Interviewer: The target is a bacterial DUF2442 domain-containing protein: MEIDVGDIRPVSVAFTADELVVTLADGRKIATPLGWYPRLRDASVAARAHFELMPMGIHWPELDEDLGIAGMLRGRPAA

The starting binder is a nanobody, numbered sequentially along its chain: QVQLAESGGGLVQAGGSLRLSCAASGRTFSSYSMGWFRQAPGKERDFVAGISQSGGITYYADSVKGRFTITRDNYKNTLYLQMDSLKPEDTAVYYCKGFIDSPDSPRWKTVWGQGTLVTVSS

Backbone model:
């Protein structure tokens, strides 16, 4: 049985010039190169800003991009 | 492959209630995080509600908070959306979507249902 991972659930998303930054409910931050996520890197500022927080991930409806927090913590590029 | 099938849509008057179901066929439903999405005519598909694998964590779009409740039954492999205090602006095709981690990528593997129409008359 998997337990809920509420302590790693995302609570905010931010972008810098070259990074995607996700803040988790337990206070950790994931800062990852934006170049690892071509759909986000190549998207407009507005499309990047339009995201939905999910219990264990993030959905960008205009980009059809769905990233899981567990996968981001492993540190592999999407492409 | 996991397949998802929504049911429970229909015509309802404003202020009414409706319960949507999303039946999963195949194994491992309990490994999926799940969500409900909706698409109104002429609009983009919007997030409605999400639920963790065990059901312990839920998220709701602001437009439905306090009116809609997402639940799941992992023994019946079924996701639910209880919709109360319905408004004409809730009229849309409602889709369930499953999300499962991939060991090789941060990108979720995803699956969509085919949708069920909800019409709320004024």
């Amino acid at each position: 049985m998997e337990i809920d991972v509420g302590d790693i659930r995302p609570v905010s998303v931010a972008f810098t010039a070259d990074e995607l930054v996700v803040t988790l409910a337990d206070g950790r931050k994931i800062a990852t190169p934006l170049g690892w996520y071509p759909r986000l890197r190549d998207a407009s500022v507005a499309a990047r800003a339009h995201f939905e927080l999910m219990p264990m991930g993030i959905h960008w409806p205009e980009l059809d991009e769905d990233l899981g927090i567990a996968g981001m913590l492993r540190g592999r590029p999407a492409a | 492959q996991v397949q998802l099938a929504e049911s429970g849509g229909g015509l309802v008057q404003a202020g009414g209630s409706l319960r949507l179901s999303c039946a999963a066929s195949g194994r491992t439903f309990s490994s999926y995080s799940m969500g409900w999405f909706r698409q109104a005519p002429g609009k983009e598909r919007d997030f409605v509600a999400g639920i963790s694998q065990s059901g312990g964590i839920t998220y709701y779009a602001d437009s439905v908070k306090g009116r809609f409740t997402i639940t799941r039954d992992n023994y019946k492999n079924t996701l639910y959306l209880q919709m109360d205090s319905l408004k004409p602006e809730d009229t849309a095709v409602y889709y369930c979507k499953g999300f499962i981690d991939s060991p090789d990528s941060p990108r979720w593997k995803t699956v969509w249902g085919q949708g069920t129409l909800v019409t709320v008359s004024s």

How does it sit?

Designer: The structures, like every change in binding, are predictions rather than measurements. The binder's CDR3 runs along the target's D66 to G68, with W108 and P106 making backbone hydrogen bonds. Its K97 pairs with the target's D66, and its R107 with E65. CDR2 and framework side chains cover the target's E52 to P55.

Interviewer: What does F to W at position 99 do?

Designer: It ranks about the same, so the starting design remains the incumbent. This CDR3 ring keeps the target's M54 and trades D66 for M56, while the binder's Y59 loses contacts.

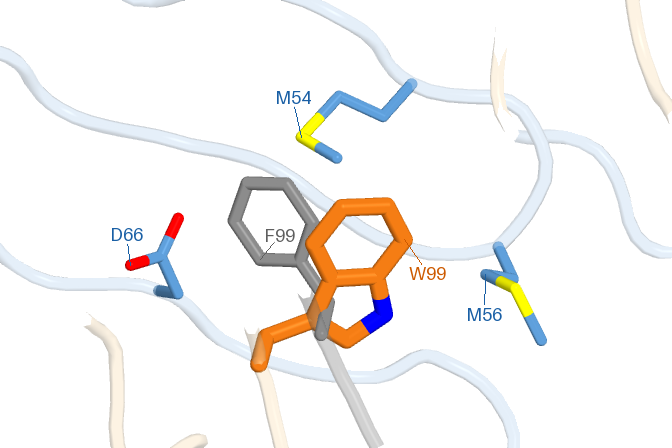
F to W at 99 near the target's M54, M56 and D66, with the old side chain gray, the new orange and the target blue. These views use one predicted model apiece and draw its polar contacts as dashes; the discussion ignores those that don't recur across predictions.

Interviewer: And P to S at position 106?

Designer: It is predicted to be harmless, but is not kept. Serine gives up the target's Y37 and adds hydrogen bonds to the R76 and P77 backbone, perhaps an even exchange.

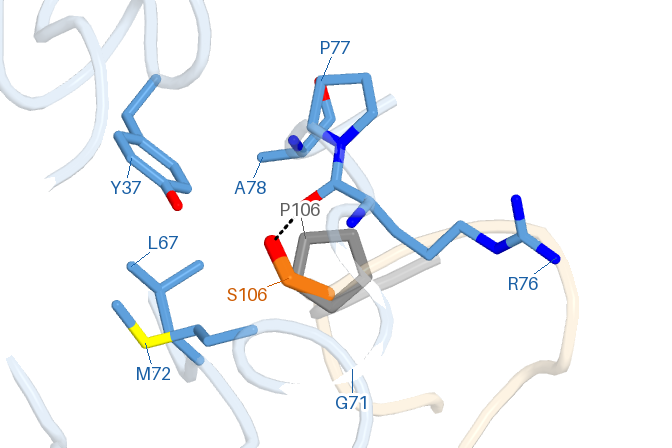
P to S at 106 near the target's Y37, R76 and P77.

Interviewer: What about P to Y at position 103 with W to L at position 108?

Designer: The pair ranks better and becomes the incumbent. Tyrosine rests against the target's R74, which proline only grazed. Leucine loses M54 and G57 but retains M56 and D66 to G68. The binder's D101 also gains a salt bridge with R74. This trial cannot divide the credit between the replacements.

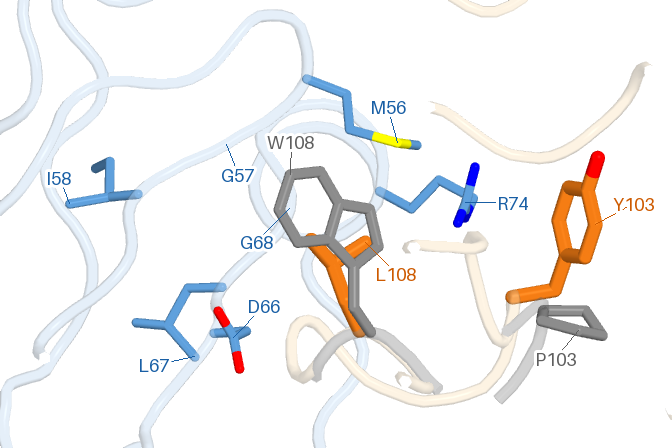
P to Y at 103 and W to L at 108 near the target's M56, L67 and R74.

Interviewer: D to E at position 101, with L to N at position 108?

Designer: Together they are computed to be unfavorable. The pose changes: glutamate meets the target's G71 instead of pairing with R74, and polar asparagine finds no lasting contact. Either replacement could be responsible.

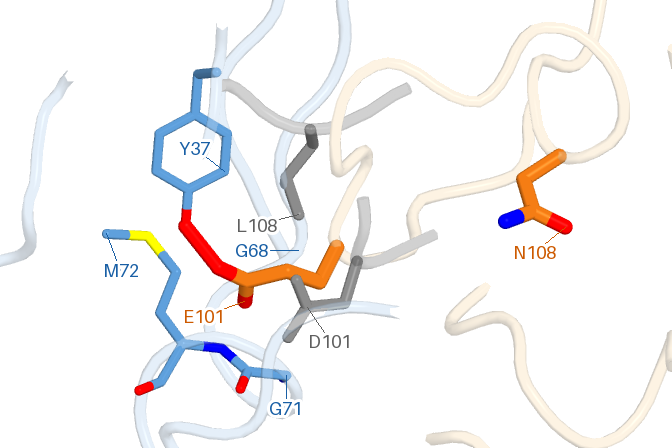
D to E at 101 and L to N at 108 near the target's G68 and G71, with the old binder laid onto the new pose.

Interviewer: I to W at position 51, with F to W at position 99?

Designer: The ranking hardly moves, and neither is kept. CDR2 position 51 only brushes the target, at P55 before and M56 after. W99 adds M56 and a hydrogen bond to D66, but the binder's L108 loses M56.

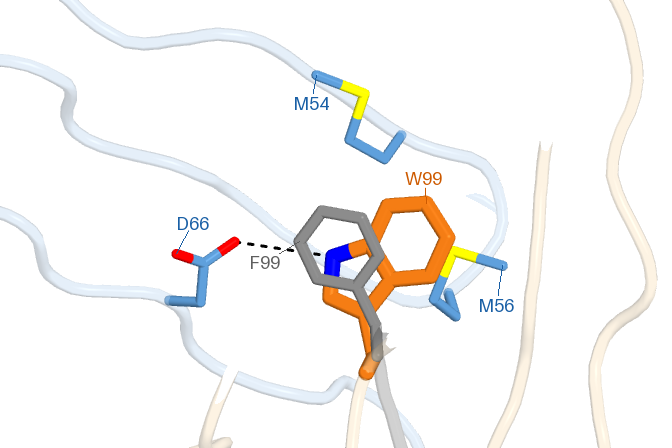
F to W at 99 near the target's M54, M56 and D66.

Interviewer: How does G to D at position 50 fare?

Designer: It is computed to be neutral, leaving the incumbent in place. Where glycine skimmed the target's P55, aspartate contacts it and forms a salt bridge with R9. The binder's Y59 loses its hydrogen bond to R9, which may offset that.

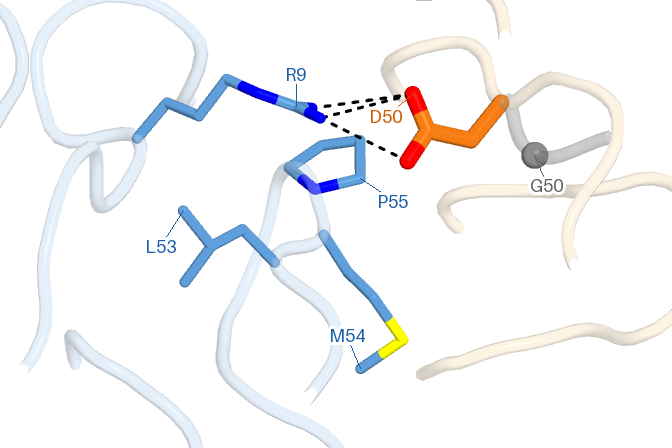
G to D at 50 near the target's R9 and P55.

Interviewer: Y to E at position 103?

Designer: It ranks level, and tyrosine stays. Despite its opposite charge, glutamate hardly reaches the target's R74, while the binder's S102 gains a backbone hydrogen bond there. The ring seems dispensable.

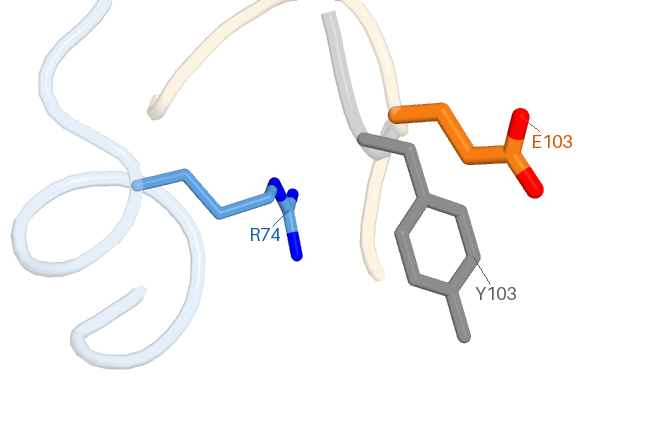
Y to E at 103 beside the target's R74.

Interviewer: Y to F at position 59?

Designer: This is predicted to be harmless and is not adopted. The CDR2 ring still lies against the target's R9, M54 and P55, and adds L53. The lost hydrogen bond to R9 apparently matters little.

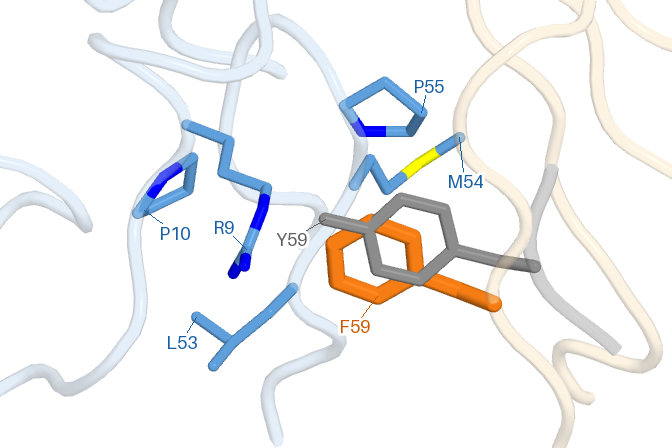
Y to F at 59 near the target's R9, M54 and P55.

Interviewer: What does P to S at position 106 do in this incumbent?

Designer: Here it is predicted to be helpful, and it is carried forward. Serine sheds the target's Y37 and M72, keeps the G68 bond, and hydrogen bonds to the backbone from R76 to A78. The binder's Y103 and S105 gain bonds to that loop too. Serine offers donors that proline lacks, though its earlier neutral result suggests the benefit depends on the surrounding residues.

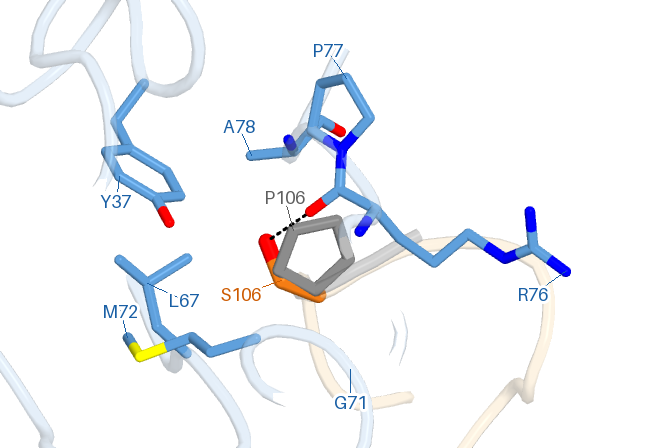
P to S at 106 near the target's R76, P77 and A78.

Interviewer: S to V at position 105?

Designer: It ranks far worse, and no reliable pose emerges. Serine hydrogen bonded to the backbone of the target's P77 and A78. Valine is branched and has no hydroxyl, so it probably suits that polar spot poorly.

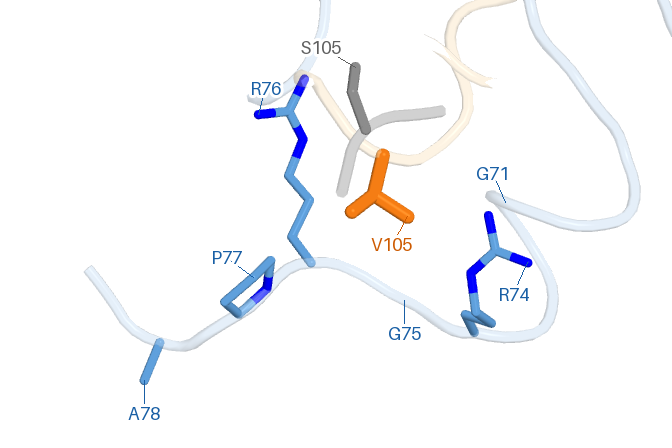
S to V at 105 near the target's P77 and A78.

Interviewer: L to W at position 108?

Designer: That reversal is computed to be unfavorable. Tryptophan gains the target's G57 but loses L67, and the binder's S33 and Q53 lose M56. Leucine seems the better fit, and may have contributed to the earlier paired gain.

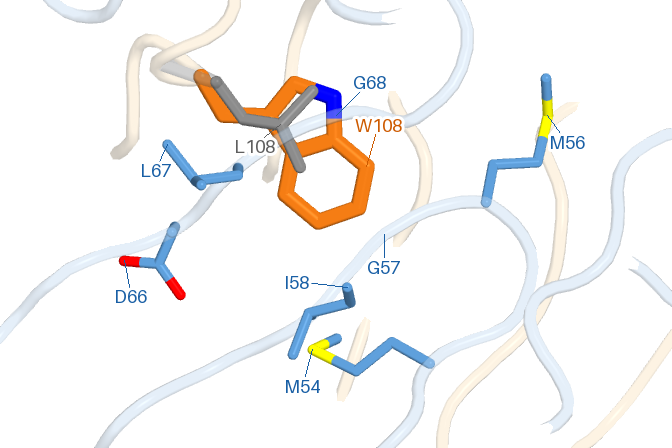
L to W at 108 near the target's M56, G57 and L67.

Interviewer: D to G at position 101?

Designer: It is predicted to be very harmful, leaving the binder's placement uncertain. Glycine cannot form aspartate's salt bridge with the target's R74, and may also loosen CDR3.

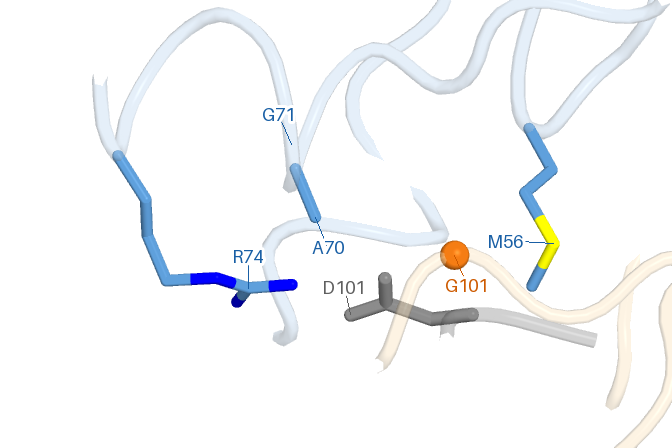
D to G at 101 near the target's R74, with the variant laid onto the earlier pose.

Interviewer: L to I at position 108?

Designer: Isoleucine ranks worse. It touches the same target residues and keeps the D66 backbone bond, so its contacts do not explain the drop. Branching close to the backbone may be the difficulty.

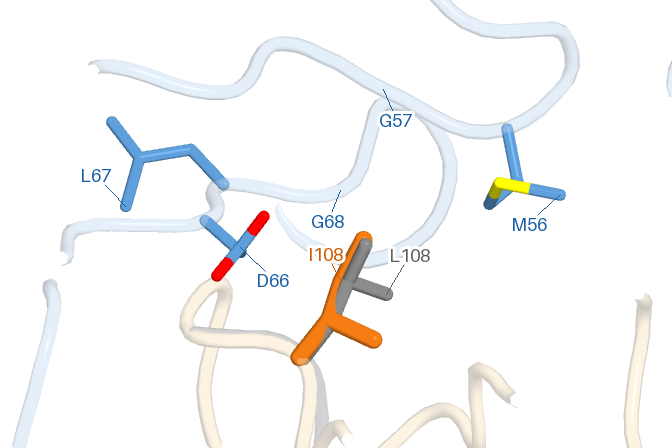
L to I at 108 near the target's M56, D66 and L67.

Interviewer: T to N at position 110?

Designer: This is computed to be strongly unfavorable, with no dependable pose. Threonine sat against the target's D66, a modest contact for so large an effect. It may also help shape CDR3.

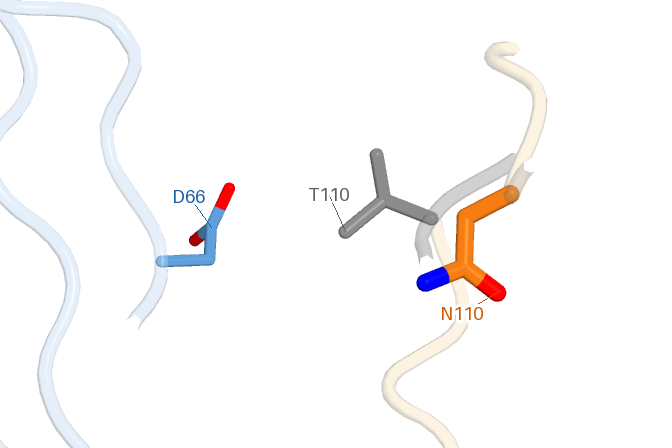
T to N at 110 beside the target's D66, with the variant laid onto the earlier pose.

Interviewer: Y to I at position 59?

Designer: It ranks better, giving a new incumbent. Isoleucine keeps the target's M54 and P55 while giving up R9, L53 and the bond to P10. Since phenylalanine made no difference, a compact aliphatic group may suit this nonpolar patch better than a ring.

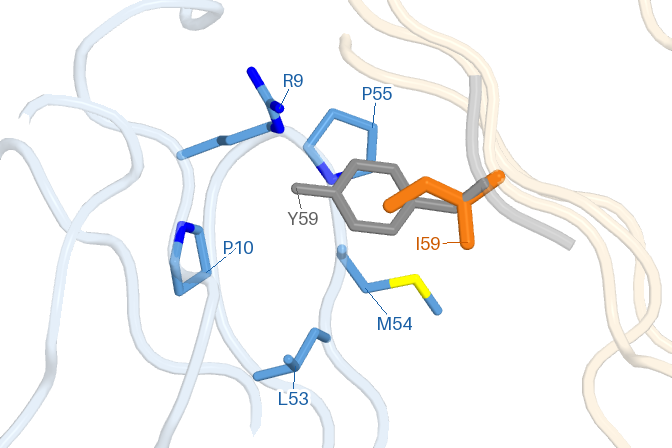
Y to I at 59 near the target's R9, M54 and P55.

Interviewer: R to Y at position 107?

Designer: The design ranks far worse. Tyrosine removes a like charge near the target's R39 and hydrogen bonds to E65, but forfeits the E65 salt bridge and the bond to A79's backbone. Those probably outweigh any relief from repulsion.

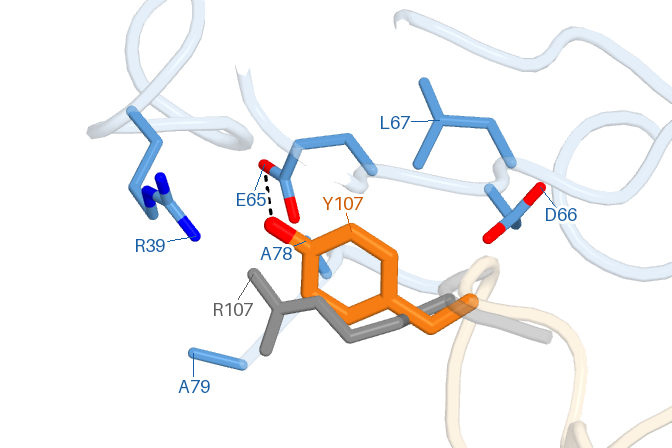
R to Y at 107 near the target's R39, E65 and A79.

Interviewer: K to Q at position 97, with L to E at position 108?

Designer: The pair is predicted to be very harmful, and no trustworthy pose results. Glutamine cannot keep lysine's salt bridge with the target's D66, and glutamate would put a negative charge where leucine met D66 and L67. Their separate effects are unknown.

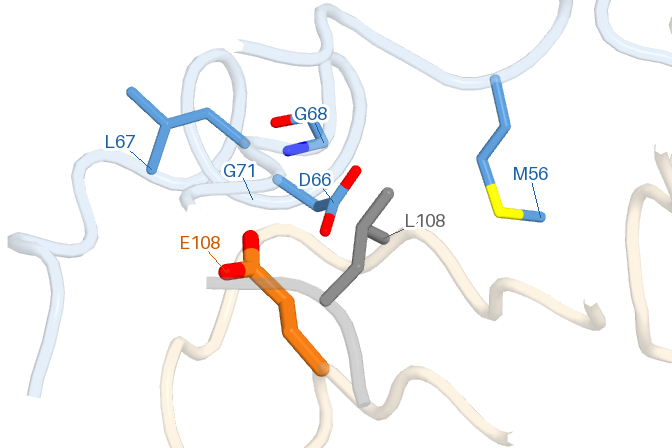
L to E at 108 near the target's D66 and L67, with the variant laid onto the earlier pose.

Interviewer: Which design comes out best?

Designer: The one carrying I59, Y103, S106 and L108: QVQLAESGGGLVQAGGSLRLSCAASGRTFSSYSMGWFRQAPGKERDFVAGISQSGGITIYADSVKGRFTITRDNYKNTLYLQMDSLKPEDTAVYYCKGFIDSYDSSRLKTVWGQGTLVTVSS

It ranks far better than the start, with moderate confidence in its predicted interface.

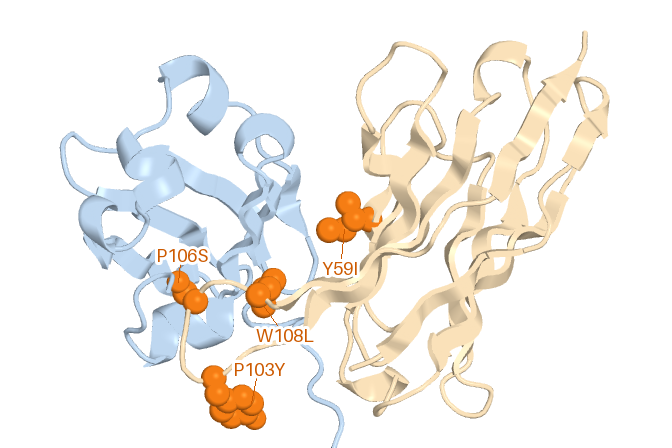
The final complex, with the target pale blue, the binder pale orange and the changed side chains as orange spheres.

Interviewer: What does this target want from a binder?

Designer: The predictions favor a CDR3 that bonds to the target's backbone at D66 and G68, with leucine at 108 against M56 and L67, and serines at 105 and 106 along the R76 to A79 loop. They favor keeping the binder's D101 opposite R74, R107 opposite E65, and T110 beside D66. K97 pairs with D66 too, though it is never changed alone. In CDR2, isoleucine at 59 suits the target's M54 and P55.

The replacements tried at 50, 51, 99 and 103 appear tolerated. The predictions argue against glycine at 101, valine at 105, tyrosine at 107, asparagine at 110, and tryptophan or isoleucine at 108. Polar residues at 108 also look risky, although that evidence comes only from paired replacements.